Researcher: The target is an enolase C-terminal domain-like protein from Gammaproteobacteria.

Target sequence: ADDKVWVYAAGGYYYPGKDLTKLKAEMQSYLDRGYDVVKMKIGAVPLDEDIRRIEAVLEVVGDGRRLAVDANGRFDIKTAIAYAGAIKKYNLF

Starting minibinder sequence: SNLSAEATAVFDKKEEILNITLIVTDLDTGDVVEVDIPLVLKNDGDDRHVLLVTLPSGEVLIVIVDDKKGTVTVYLVDDGEAIFLAKTDIN

Backbone model:
């Protein structure tokens, strides 16, 4: 049967006590529900920490094209440029 | 890179999905790429989104969605700078 999900799972939010294990489990749960693409929030922690978060999610989804990133409204253009340079290699969605 | 872009953004009120379409042209080669970005807004608490989208060429676009202003703005990241490509109203 064709059970493809056209849209991504909107998740990957920050909260106190959310470590990489919990983030990866969340992302796996979206894949178990049939999502082809997952989205995670970025920009609320330093870039190096967000890179670790991105890499952890990539371990779950296996392909950068299955991971989209979305920053909140306080993410300025200068920060977006720095992130773009750092994430280019992952070939994200 | 020598790129141009046209953007359209259409909000599907029923599904609460913002459908963003980018038509990106390489002005040196004439190659044209269509990028379709379905941004799900249902149950999303943010009224502004910054998306980092990678083209097949490997180049990264910064796509800024401002729900309050009703606009989508697109920049190309080139050599540490953001180069404006397009801006459109959300319809």
């Amino acid at each position: 049967a064709d059970d493809k999900v056209w849209v991504y799972a909107a998740g990957g939010y920050y909260y106190p006590g959310k470590d990489l294990t919990k983030l990866k489990a969340e992302m796996q749960s979206y894949l178990d529900r049939g999502y082809d693409v997952v989205k995670m929030k970025i920009g609320a922690v330093p870039l190096d920490e967000d890179i670790r978060r991105i890499e952890a999610v990539l371990e779950v989804v296996g392909d950068g094209r299955r991971l989209a990133v979305d920053a909140n409204g306080r993410f300025d253009i200068k920060t977006a440029i720095a992130y773009a340079g750092a994430i280019k290699k992952y070939n994200l969605f | 890179s020598n790129l141009s872009a046209e953007a359209t953004a259409v909000f599907d009120k029923k599904e609460e999905i913002l459908n963003i379409t980018l038509i990106v042209t390489d002005l040196d080669t004439g190659d044209v790429v269509e990028v379709d970005i379905p941004l799900v807004l249902k149950n999303d608490g943010d009224d502004r989104h910054v998306l980092l989208v990678t083209l097949p060429s490997g180049e990264v676009l910064i796509v800024i969605v401002d729900d309050k202003k009703g606009t989508v703005t697109v920049y190309l990241v080139d050599d540490g700078e953001a180069i404006f490509l397009a801006k459109t109203d959300i319809n």

Modeller: All structures and outcomes here are computed predictions, not measurements.

Researcher: The first round mutates binder His49 to Tyr. The histidine lies against the target's Asp70 and hydrogen-bonds to it. What happens?

Modeller: The design ranks worse, so the starting sequence remains the baseline. Tyrosine only grazes target Lys41, Asp70 and Ala71, probably because its longer side chain cannot put a donor where the histidine does.

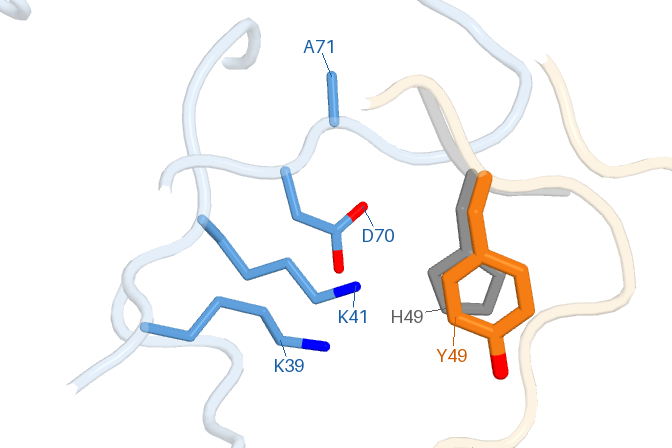
Binder His49 to Tyr, with the old side chain gray, the new one orange, and target Lys39, Lys41, Asp70 and Ala71 blue. Each close-up shows one of several predicted models, with close polar atoms joined by dashes; the description keeps to bonds found in a majority of the models.

Researcher: What about binder Arg48 to His? Arginine rests on target Gly73 and hydrogen-bonds to the backbone there and at Phe75.

Modeller: The ranking hardly moves, and the baseline stays. Histidine still touches Gly73 and bonds to it backbone to backbone, while binder Thr54 gains a backbone hydrogen bond to target Arg65. These may offset the lost bonds.

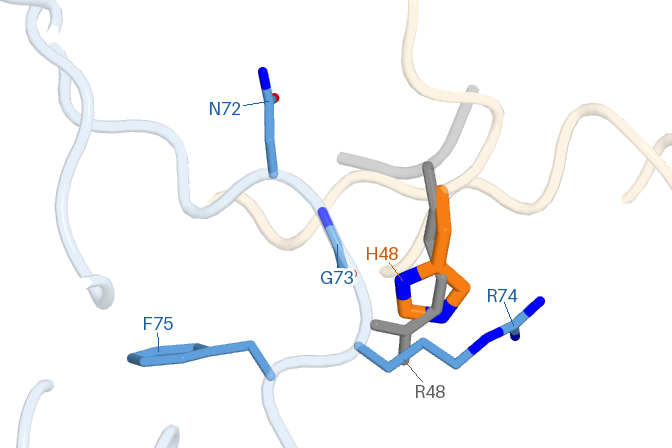
Binder Arg48 to His, beside target Asn72, Gly73, Arg74 and Phe75.

Researcher: In a binder loop, Asp44 forms a salt bridge with target Lys41 but sits near the like-charged Asp70. How does Asp44 to Asn fare?

Modeller: It is predicted to destabilize the complex. Asparagine finds no lasting contact, and binder His49 loses its bond to Asp70, although Thr54 again bonds to target Arg65. The salt bridge seems to outweigh the repulsion.

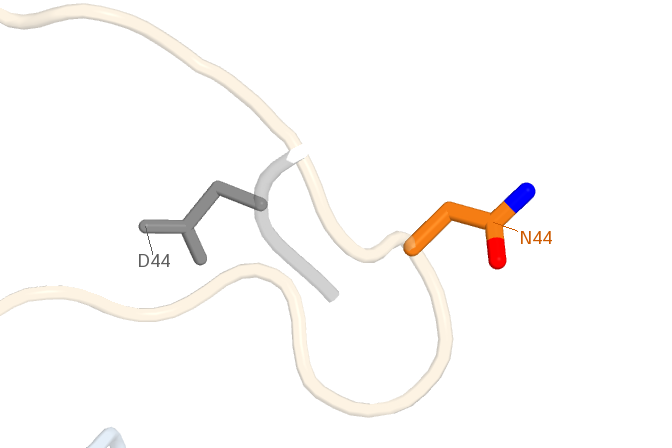
Binder Asp44 to Asn, with the old binder laid onto the new pose.

Researcher: And binder Val50 to Ser? This fourth-strand valine pairs its backbone with target Ala71 and leans on Phe75.

Modeller: The modelled interface deteriorates, even though both contacts persist and the same Thr54 bond appears. A small polar side chain is probably a poorer partner for the aromatic ring.

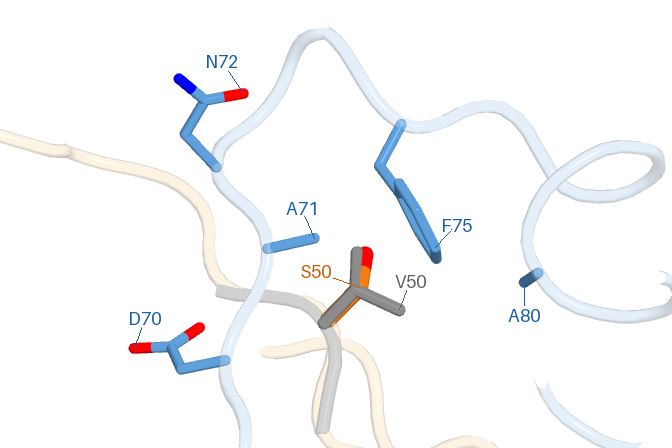
Binder Val50 to Ser, near target Ala71, Phe75 and Ala80.

Researcher: Back at the binder's salt bridge to target Lys41, what does Asp44 to Tyr do?

Modeller: It ranks worse. Tyrosine has no steady hold on the target, though binder Pro38 picks up target Tyr8. As with asparagine, the missing negative charge is the likely cost.

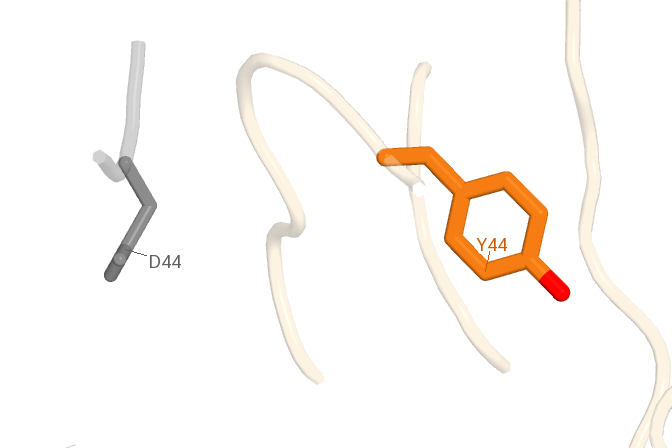
Binder Asp44 to Tyr, with the old binder superimposed on the new pose.

Researcher: Binder Val53, on the fourth strand, just brushes target Phe93. What comes of Val53 to Lys?

Modeller: The modelled interface improves, making this the baseline. Lysine settles against Phe93, plausibly by laying its long hydrocarbon stem along the ring.

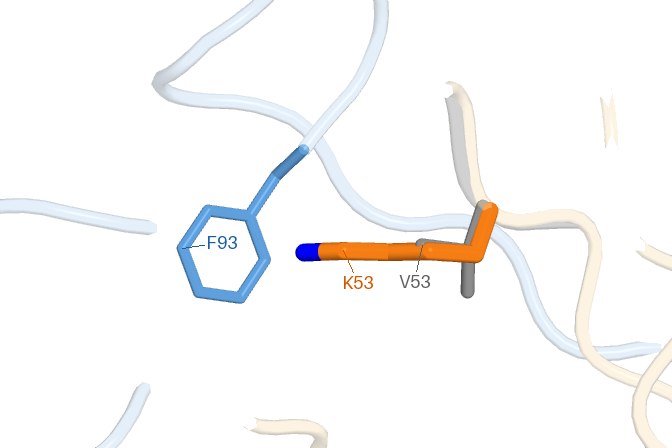
Binder Val53 to Lys, beside target Phe93.

Researcher: With that lysine against Phe93, how does Lys53 to Trp compare?

Modeller: It ranks worse, so lysine stays. Tryptophan also lies on Phe93, and the contacts do not explain the difference.

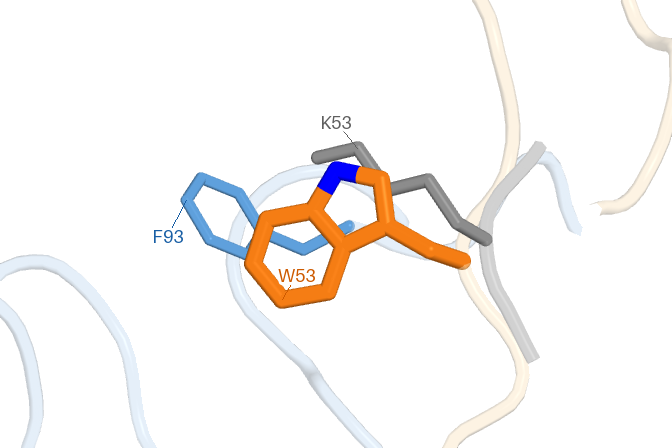
Binder Lys53 to Trp, beside target Phe93.

Researcher: Binder loop residue Asp46 makes a salt bridge with target Lys41 and touches Asn72. What about Asp46 to Thr?

Modeller: The design ranks about level and is not kept. Threonine retains the Asn72 contact without the salt bridge, which may be dispensable because binder Asp44 also pairs with Lys41.

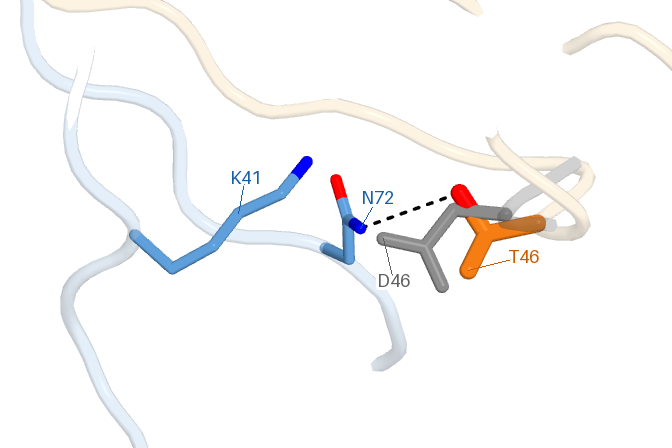
Binder Asp46 to Thr, with target Lys41 and Asn72.

Researcher: On the binder's fifth strand, Glu59 scarcely reaches target Lys88. What follows from Glu59 to Leu?

Modeller: The ranking is essentially unchanged, as is the baseline. Leucine is just as peripheral, suggesting this position contributes little. Binder Ile62 and Ala82 lose touch with target Ile77 at no evident cost.

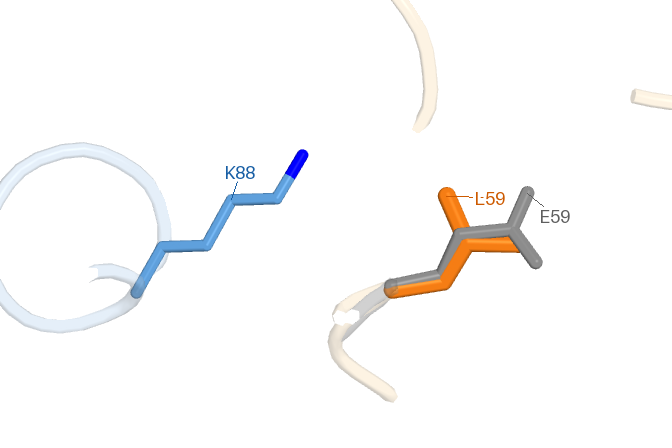
Binder Glu59 to Leu, near target Lys88.

Researcher: This round takes binder Leu52 to Met. The fourth-strand leucine nestles among target Val69, Tyr83 and Ile87.

Modeller: That mutation is predicted to destabilize the complex. Methionine keeps Tyr83 and Ile87 and trades Val69 for Phe75, Ala80 and Ala84, while binder Val50 adds packing against target Ala71. The wider reach may not repay the cost of ordering a more flexible side chain.

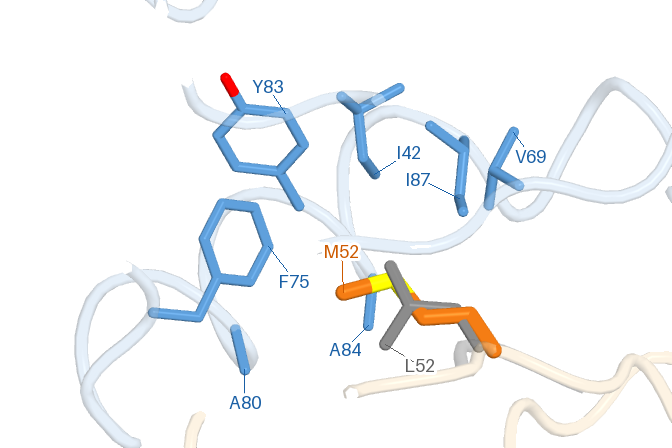
Binder Leu52 to Met, among target Val69, Phe75, Ala80, Tyr83, Ala84 and Ile87.

Researcher: What about binder Val50 to Trp, where valine bonds to the backbone of target Ala71 and touches Phe75?

Modeller: It ranks better and becomes the baseline. Tryptophan keeps both contacts and extends to target Asp76, Ile77 and Ala80, at the start of a helix. Covering that surface apparently outweighs binder Arg48 losing its contacts with target Gly73 and Phe75.

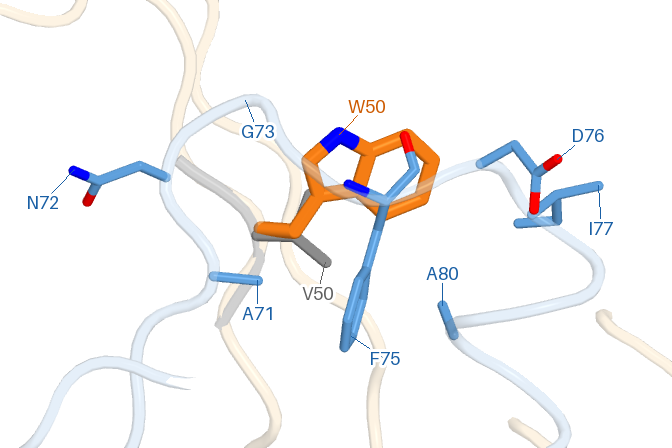
Binder Val50 to Trp, with target Ala71, Phe75, Asp76, Ile77 and Ala80.

Researcher: From that ring spanning target Phe75 to Ala80, what does binder Trp50 to Ile do?

Modeller: The modelled interface deteriorates sharply. Isoleucine holds only target Ala71 and Phe75, although binder Arg48 returns to Gly73. Hydrophobic character without the reach seems insufficient.

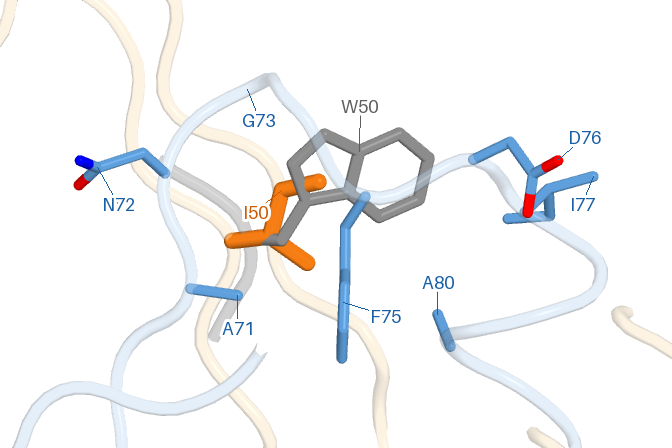
Binder Trp50 to Ile, with target Ala71, Gly73, Phe75, Ile77 and Ala80.

Researcher: Further along that strand, binder Thr54 touches target Asn91 and bonds through its backbone to Arg65. How does Thr54 to Asn fare?

Modeller: It is predicted to stabilize the complex and is carried forward. Both contacts remain, the amide hydrogen-bonds to the backbone of target Lys88 and Leu92, and a bond between backbones forms at Leu92. These probably anchor the strand where the target helix ends. Binder Val60 also gains target Ile87, while binder Leu52 loses Val69.

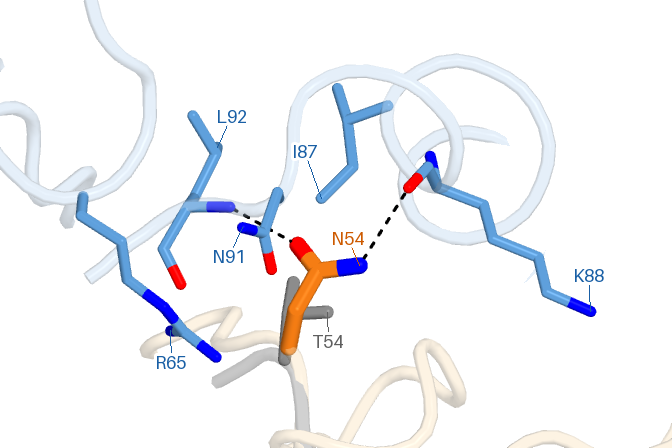
Binder Thr54 to Asn, among target Arg65, Lys88, Asn91 and Leu92.

Researcher: Binder Ile62, on the fifth strand, now sits against target Ala80 and Ile81. What about Ile62 to Trp?

Modeller: It ranks far worse. Tryptophan touches target Ile77 and Ala80, and binder Arg48 and Trp50 lose hydrogen bonds to the target backbone at Asn72, Gly73 and Phe75. New contacts, including a restored salt bridge from binder Asp46 to target Lys41, do not compensate. A second bulky ring may crowd the patch that Trp50 occupies.

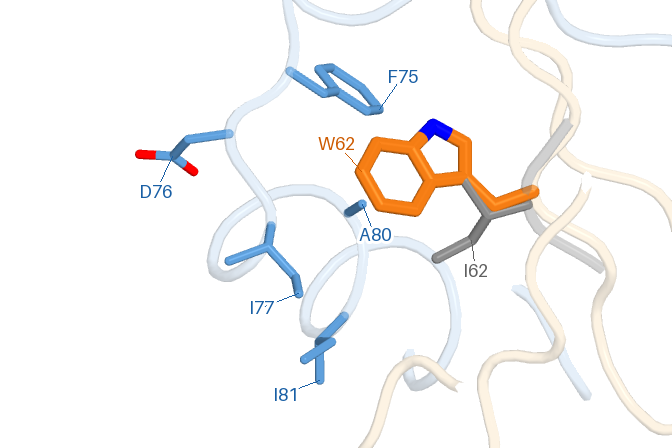
Binder Ile62 to Trp, near target Phe75, Ile77, Ala80 and Ile81.

Researcher: And binder Val40 to Lys? This third-strand valine contacts target Val7 and Tyr8, and its backbone bonds to Tyr8.

Modeller: The modelled interface holds about steady, so the baseline stands. Lysine keeps the Tyr8 contacts and adds a bond to its backbone, but gives up Val7. Binder Pro38 gains target Tyr8 while binder Asp46 loses Asn72, so the changes may cancel.

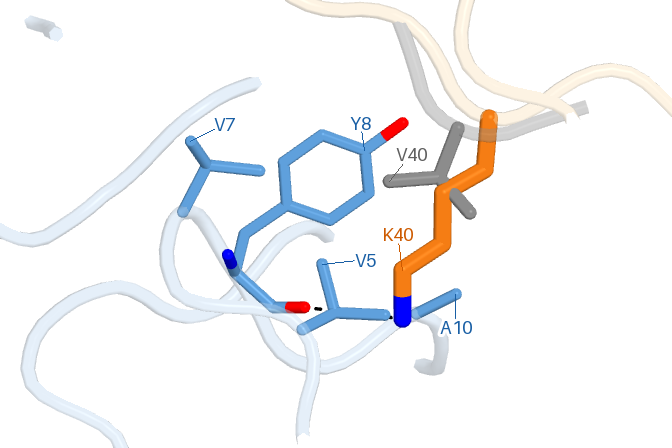
Binder Val40 to Lys, beside target Val5, Val7, Tyr8 and Ala10.

Researcher: In this baseline, binder Asp46 touches and hydrogen-bonds to target Asn72. What does Asp46 to Thr do here?

Modeller: Again it ranks about the same and is not adopted. Threonine touches Asn72 without the hydrogen bond, which suggests that bond matters little.

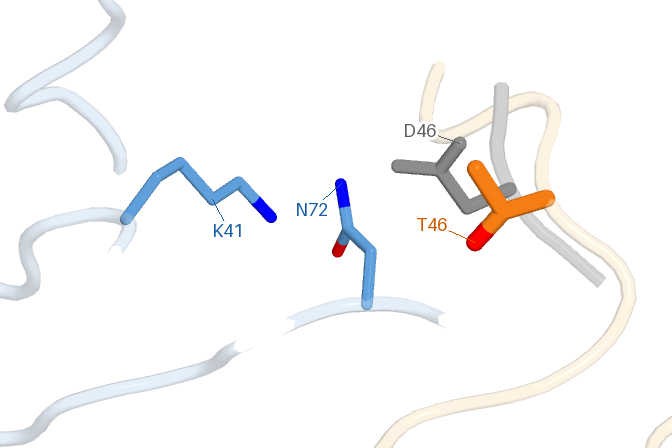
Binder Asp46 to Thr, beside target Lys41 and Asn72.

Researcher: Binder Trp50 now bonds to the target backbone at Ala71, Asn72 and Phe75, and covers Gly73, Phe75, Asp76, Ile77 and Ala80. How does Trp50 to Ile fare in this setting?

Modeller: It ranks worse, and tryptophan stays. Only the Ala71 bond and Phe75 packing survive. Binder Ile62 gains target Ile77, but binder Arg48 loses its backbone bond to Gly73. Isoleucine again looks too small for this surface.

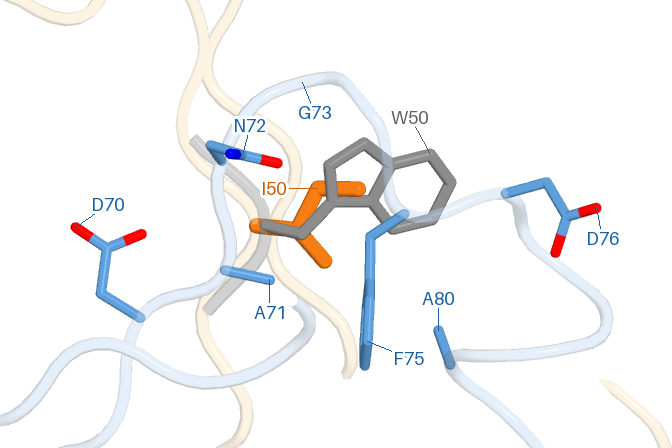
Binder Trp50 to Ile, near target Ala71, Asn72, Gly73, Phe75 and Ala80.

Researcher: Which design comes out best overall?

Modeller: The one combining Val50 to Trp, Val53 to Lys and Thr54 to Asn. It ranks far better than the start, and its interface is predicted with confidence.

Final sequence: SNLSAEATAVFDKKEEILNITLIVTDLDTGDVVEVDIPLVLKNDGDDRHWLLKNLPSGEVLIVIVDDKKGTVTVYLVDDGEAIFLAKTDIN

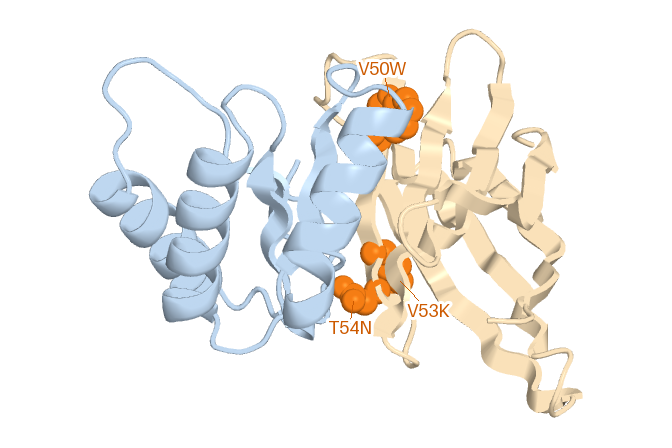
The whole final complex, with the target pale blue, the binder pale orange and the mutated side chains as orange spheres.

Researcher: So what does this target want from a binder?

Modeller: The predictions favor a fourth strand that pairs with the target backbone around Ala71 and carries well-fitted side chains. That means binder His49 bonding to target Asp70, a broad Trp50 over Phe75 and the helix start, and a branched Leu52 against Tyr83 and Ile87. Further along, they favor binder Lys53 lying on target Phe93 and a polar Asn54 bonding to the backbone of Lys88 and Leu92. Beyond that strand, they favor an acidic binder Asp44 facing target Lys41 and a moderately sized hydrophobic Ile62 against the helix.

Binder positions 40, 46, 48 and 59 tolerate the mutations tried. The predictions argue against removing the charge at 44, shrinking 50, using methionine at 52, or placing tyrosine at 49 or tryptophan at 53 or 62.